Mutating a nanobody against ClpS

The surface covered by this nanobody lay mostly on the helices of ClpS, a Clp protease adaptor from a Lentimicrobiaceae bacterium, and extended onto a neighboring stretch of strand. It mixed hydrophobic side chains with histidines, asparagines and charged residues. None of these binders was made or assayed, so all structures and outcomes are predictions.

Target sequence: MGTKEKTSVTPEVVEKEADLKNLILYNDDYNTFDFIIDSLVEVCGHDHNQAENCAIIAHHKGKCHIKKGNMDVIRPIYVEMTNRQITVEIV

Starting nanobody: QVQLQESGGGLVQAGGSLRLSCAASGNLSSVIAMGWYRQAPGKERELVASITSYGFPIYADSVKGRFTISRDNAKNTVYLQMNSLKPEDTAVYYCAALEVEEDEDDPGRYEAKQYWGQGTQVTVSS

Numbering runs sequentially along each chain, without an antibody scheme. Residues belong to the nanobody unless marked as the target's, and each step started from the best design so far.

Step 1, S50F+Q114T, was computed to be unfavorable. S50 in CDR2 had only grazed target I56, while Q114 in CDR3 had hydrogen-bonded to target N49 and N53. The variant could not be placed reliably. Phenylalanine may have crowded the helix, or threonine may have fallen short of the asparagines.

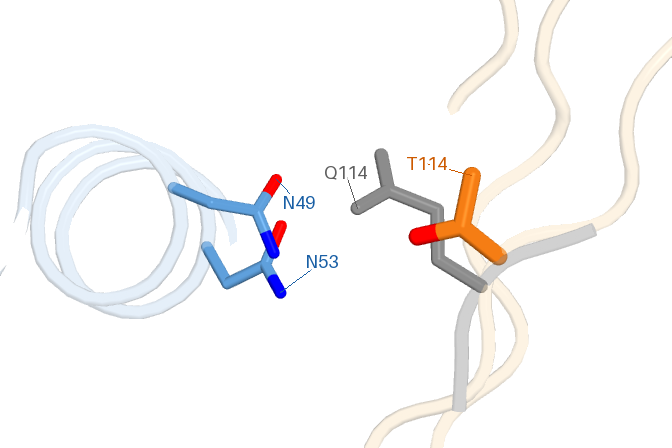
Q114T beside target N49 and N53, with the old side chain gray, the new one orange and target residues blue. In every panel, a dashed line is a polar contact in that particular model; the text goes by what most predictions agree on, which may be fewer bonds.

Step 2, F56T+Q114N, gave a predicted gain and was kept. T56 in CDR2 still rested against target H59, and the shorter amide at 114 still bonded to both asparagines. Contacts also appeared between Y37 and target E52, I58 and target H59, and Y110 and target I57. This suggested a closer fit, though neither mutation could be credited alone.

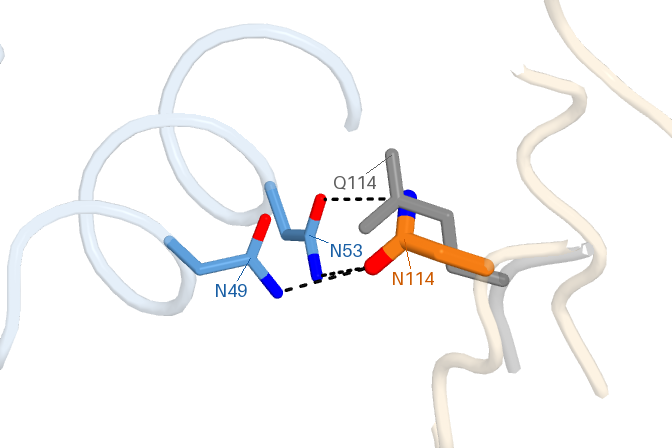
Q114N with target N49 and N53.

In step 3, G108Q+Y110F left predicted binding about level and was not adopted. Position 108 in CDR3 only brushed the target strands with either residue. F110 lay against target I57 and K61 as tyrosine had, suggesting that the hydroxyl mattered little.

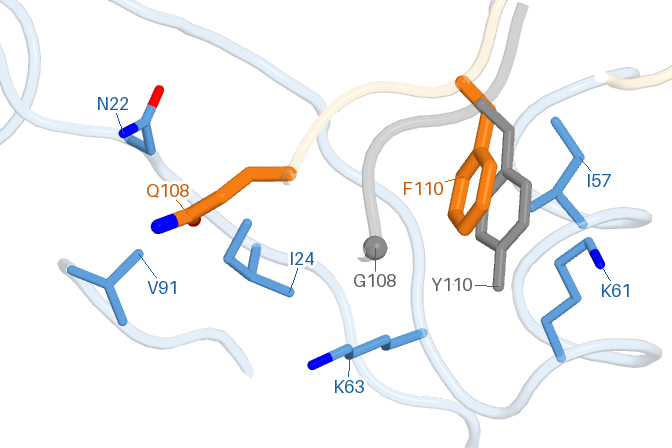
Y110F and G108Q with target N22, I24, I57, K61, K63 and V91.

Step 4, S53R+N114R, brought a large predicted loss. S53 in CDR2 had hydrogen-bonded to target H60, and N114 to target N49 and N53. No dependable binding mode emerged, perhaps because long, charged arginines did not fit where compact polar groups had sat.

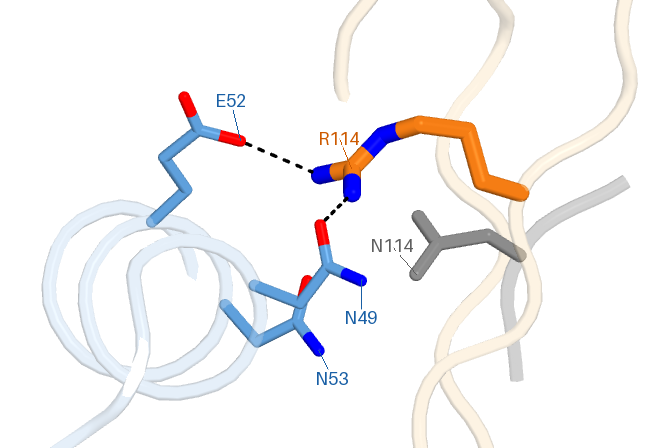
N114R near target N49, E52 and N53.

S53T+Y54Q, in step 5, was computed to be roughly neutral and was set aside. T53 lost serine's hydrogen bond to target H60, while Q54 leaned on that histidine as tyrosine had. The bond therefore seemed dispensable.

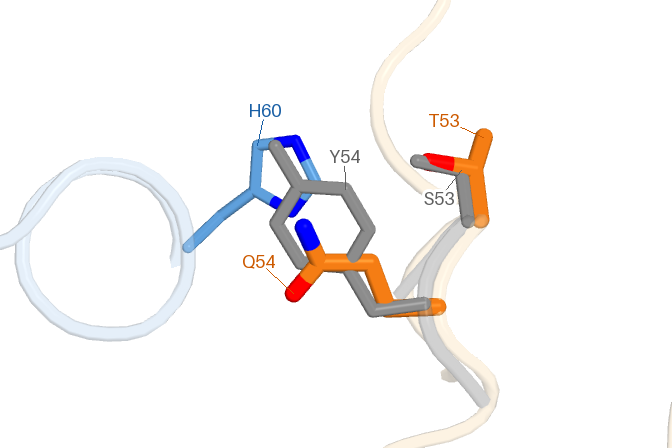
Y54Q and S53T around target H60.

Step 6, I58T, was computed to be strongly unfavorable. I58 in CDR2 had nestled against target F33, I56 and H59, and the variant had no trustworthy pose. Threonine keeps the branching but is smaller and polar, so this patch probably needed the fuller hydrophobic side chain.

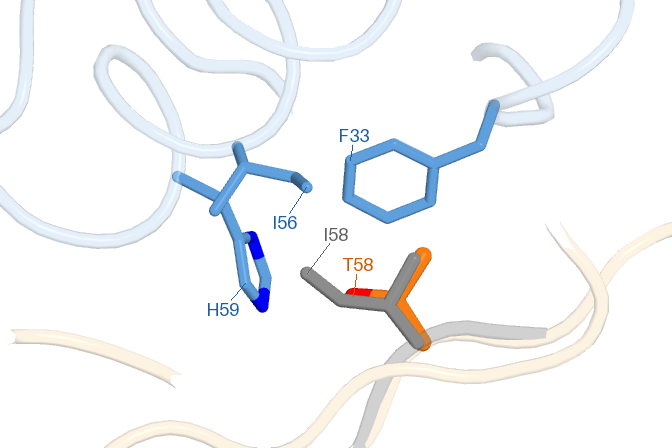
I58T, with the variant overlaid on the earlier design's pose, beside target F33, I56 and H59.

In step 7, T56Y+L98H produced a large predicted loss. T56 had contacted target H59, and L98 in CDR3 had covered target N53 and I56. The new contacts could not be established. A polar histidine may have suited leucine's site poorly, although the tyrosine could also have contributed.

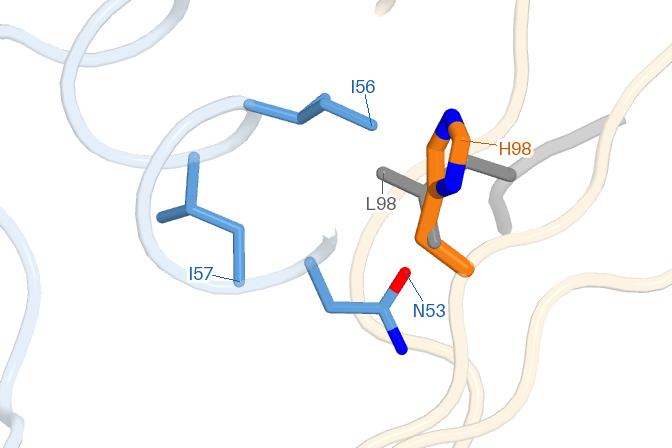
L98H with target N53, I56 and I57.

Step 8 made S29F, which was computed to be unfavorable. S29 in CDR1 had no consistent contact with the target, and the variant's placement was uncertain. The contacts did not explain this result.

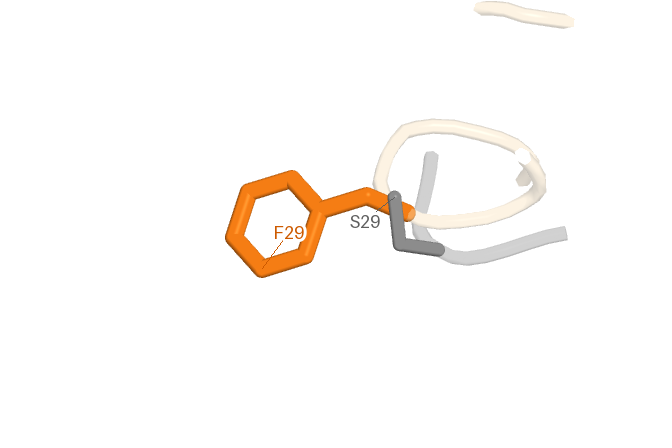
S29F, with no target residue near enough to draw.

For step 9, S53T+I58L, the result was a predicted loss. The mutations replaced a hydrogen-bond partner of target H60 and the side chain against target F33, I56 and H59, leaving no reliable pose. Since S53T had been tolerated in step 5, leucine's different branching was the likelier cause, but it was not tried alone.

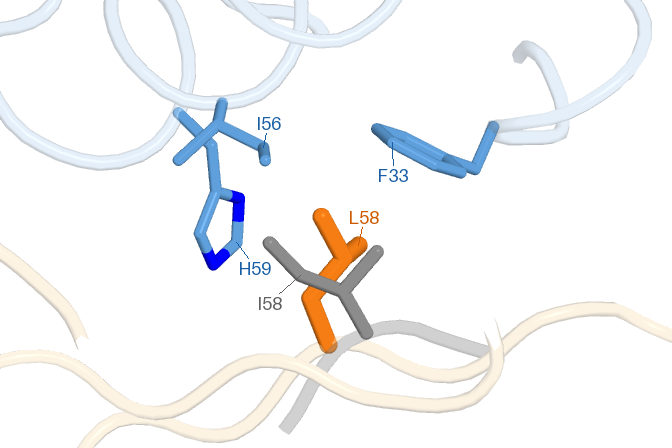
I58L beside target F33, I56 and H59.

Step 10, Y54S+N114Y, was computed to be highly unfavorable. Serine removed the ring that had rested on target H60, and tyrosine replaced the amide bonded to target N49 and N53. The complex could not be modelled with confidence. Position 54 had already accepted glutamine, which pointed tentatively to excess bulk at 114.

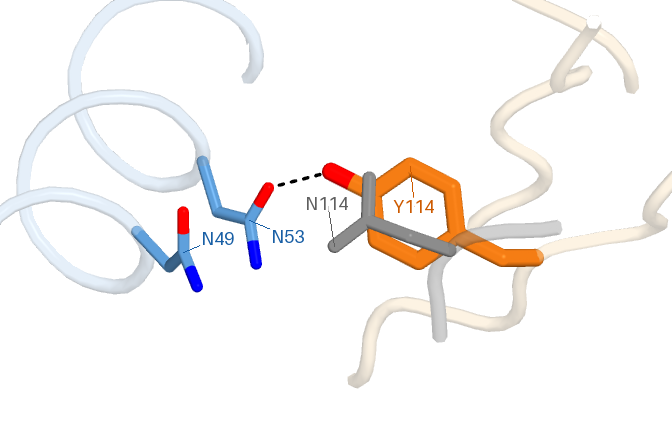
N114Y with target N49 and N53.

Step 11, Y54D+R109F, was computed to be favorable and gave the new best design so far. D54 gave up steady contact with target H60. R109 in CDR3 had touched and hydrogen-bonded to target H65, but sat near the like charge of target K68, whereas F109 lay across target N22, I24 and H65. Less repulsion and more nonpolar contact offered a plausible explanation, though Y54D may have shared in the effect.

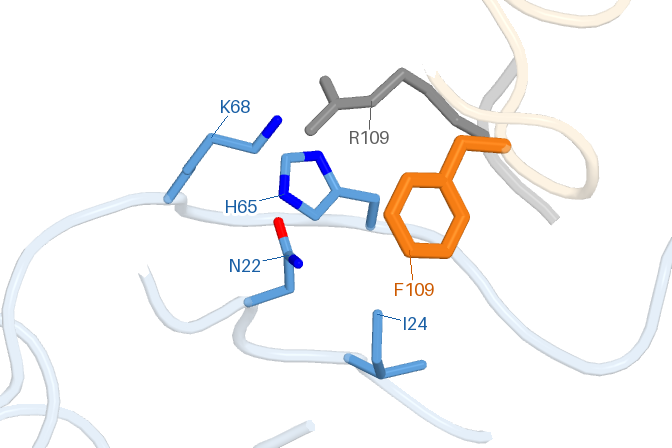
R109F among target N22, I24, H65 and K68.

In step 12, M34I+T56F yielded a predicted gain, and both mutations were carried forward. Position 34 in CDR1 had no stable target contact before or after, and the restored F56 met target H59 as threonine had. The ring may have covered that histidine better, or I34 may have altered the nanobody's internal packing, but the contacts did not settle it.

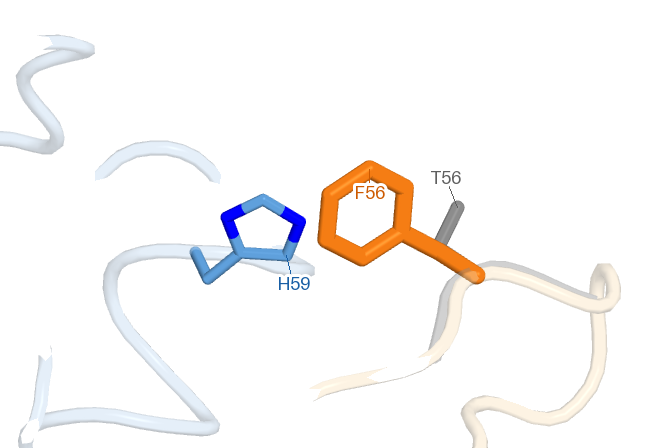
T56F beside target H59.

Step 13, A33M+F109Q, led to a large predicted loss. A33 in CDR1 had just reached target I56, and F109 had covered target N22, I24 and H65. With no convincing pose for the variant, crowding by methionine and removal of the aromatic face both remained possible causes.

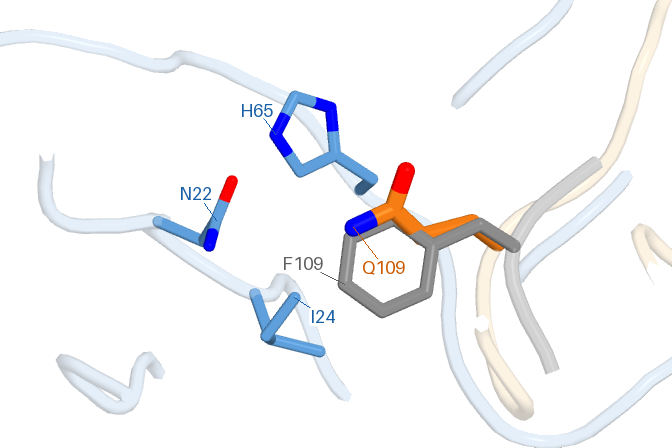
F109Q with target N22, I24 and H65.

D106W, in step 14, was computed to be favorable and was retained. D106 in CDR3 had made no lasting contact, while tryptophan settled against target N22. This single mutation probably helped by extending the interface over the strands with a broad ring, though it also removed a charge.

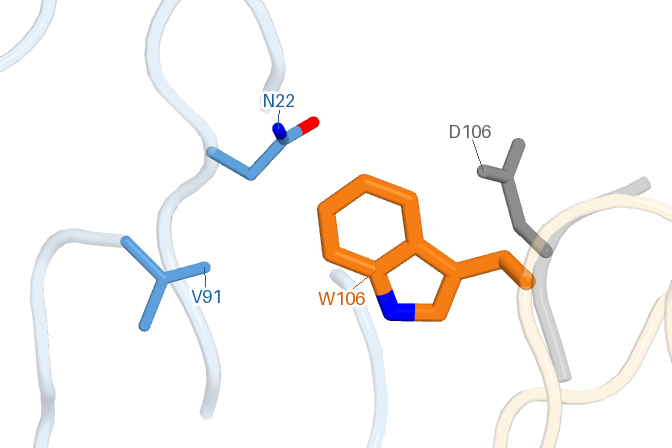
D106W near target N22 and V91.

Step 15, W106Y+Y110E, came out as a predicted loss. The smaller Y106 no longer held contact with target N22, and E110 only skimmed target K61, against which tyrosine had packed. Any attraction between glutamate and lysine apparently did not make up for the reduced ring contacts.

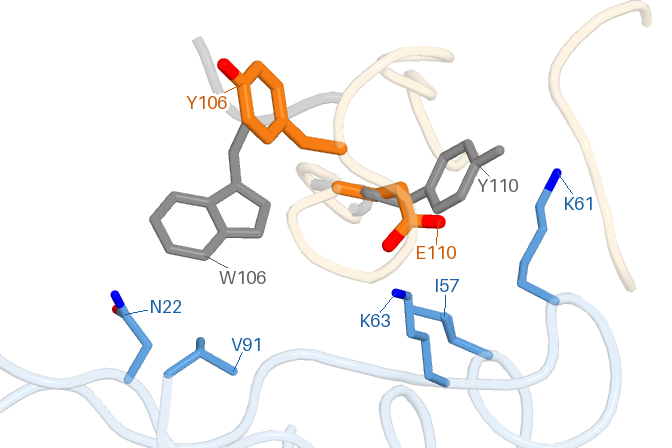
W106Y and Y110E with target N22, I57, K61, K63 and V91.

In step 16, F56Y+L98T was computed to be strongly unfavorable. Y56 stayed against target H59, but T98 lost leucine's contact with target I56 and scarcely reached target N53. Although I32 picked up target I56, framework L47 lost its backbone hydrogen bond to target E52, and D61 stopped packing against target D34. The changes suggested that shrinking L98 unsettled the interface. However, both replacements of L98 came with tyrosine at 56, so their effects were never separated.

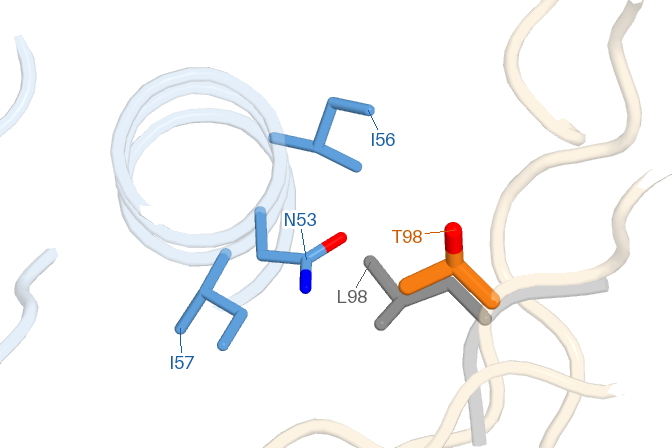
L98T beside target N53, I56 and I57.

Step 17, F109M+N114D, gave a large predicted loss. M109 kept contact with target I24 and H65 but dropped phenylalanine's contact with target K63. D114 still hydrogen-bonded to target N49 and N53. Reduced coverage of the strands may have hurt, as may the cost of removing water from a charged aspartate.

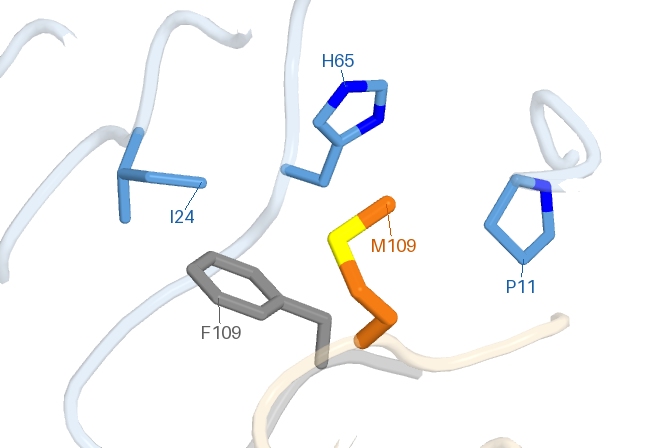
F109M, with the old binder overlaid on the new pose, near target P11, I24 and H65.

The best design overall came from step 14 and represented a large predicted gain over the start. It carried M34I+Y54D+D106W+R109F+Q114N, with position 56 back at its original phenylalanine.

Final nanobody: QVQLQESGGGLVQAGGSLRLSCAASGNLSSVIAIGWYRQAPGKERELVASITSDGFPIYADSVKGRFTISRDNAKNTVYLQMNSLKPEDTAVYYCAALEVEEDEDWPGFYEAKNYWGQGTQVTVSS

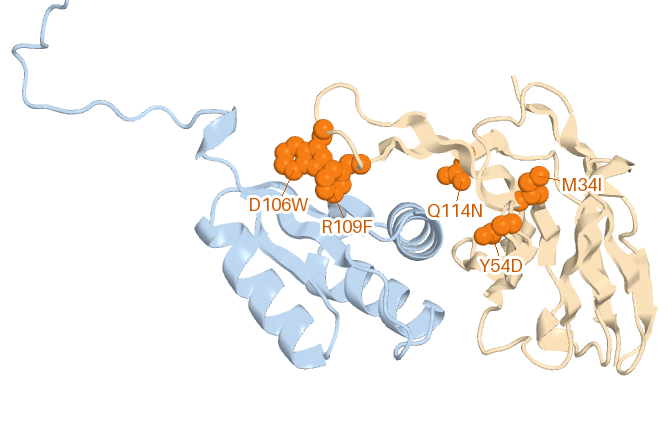
The whole final complex, with the target pale blue, the binder pale orange and side chains that differ from the start as orange spheres.

On the helices, the predictions favored hydrophobic side chains: I58 against target F33 and I56, L98 against target N53 and I56, and F56 against target H59. Of these, only I58 was probed alone. At 114 they favored a compact, neutral amide facing target N49 and N53. I32 and V100 on target I57, and framework contacts with target D34, H48 and E52, also formed part of the interface but were never mutated.

Toward the strands, the predictions favored aromatic residues in CDR3, with W106 on target N22, F109 across target I24, K63 and H65, and a ring at 110 against target K61. Positions 54 and 108 appeared tolerant. The clearest things to avoid were threonine at 58 and phenylalanine at 29. With less certainty, because the mutations came in pairs, the predictions also argued against polar residues at 98, bulk or charge at 114, and shrinking or removing the CDR3 rings.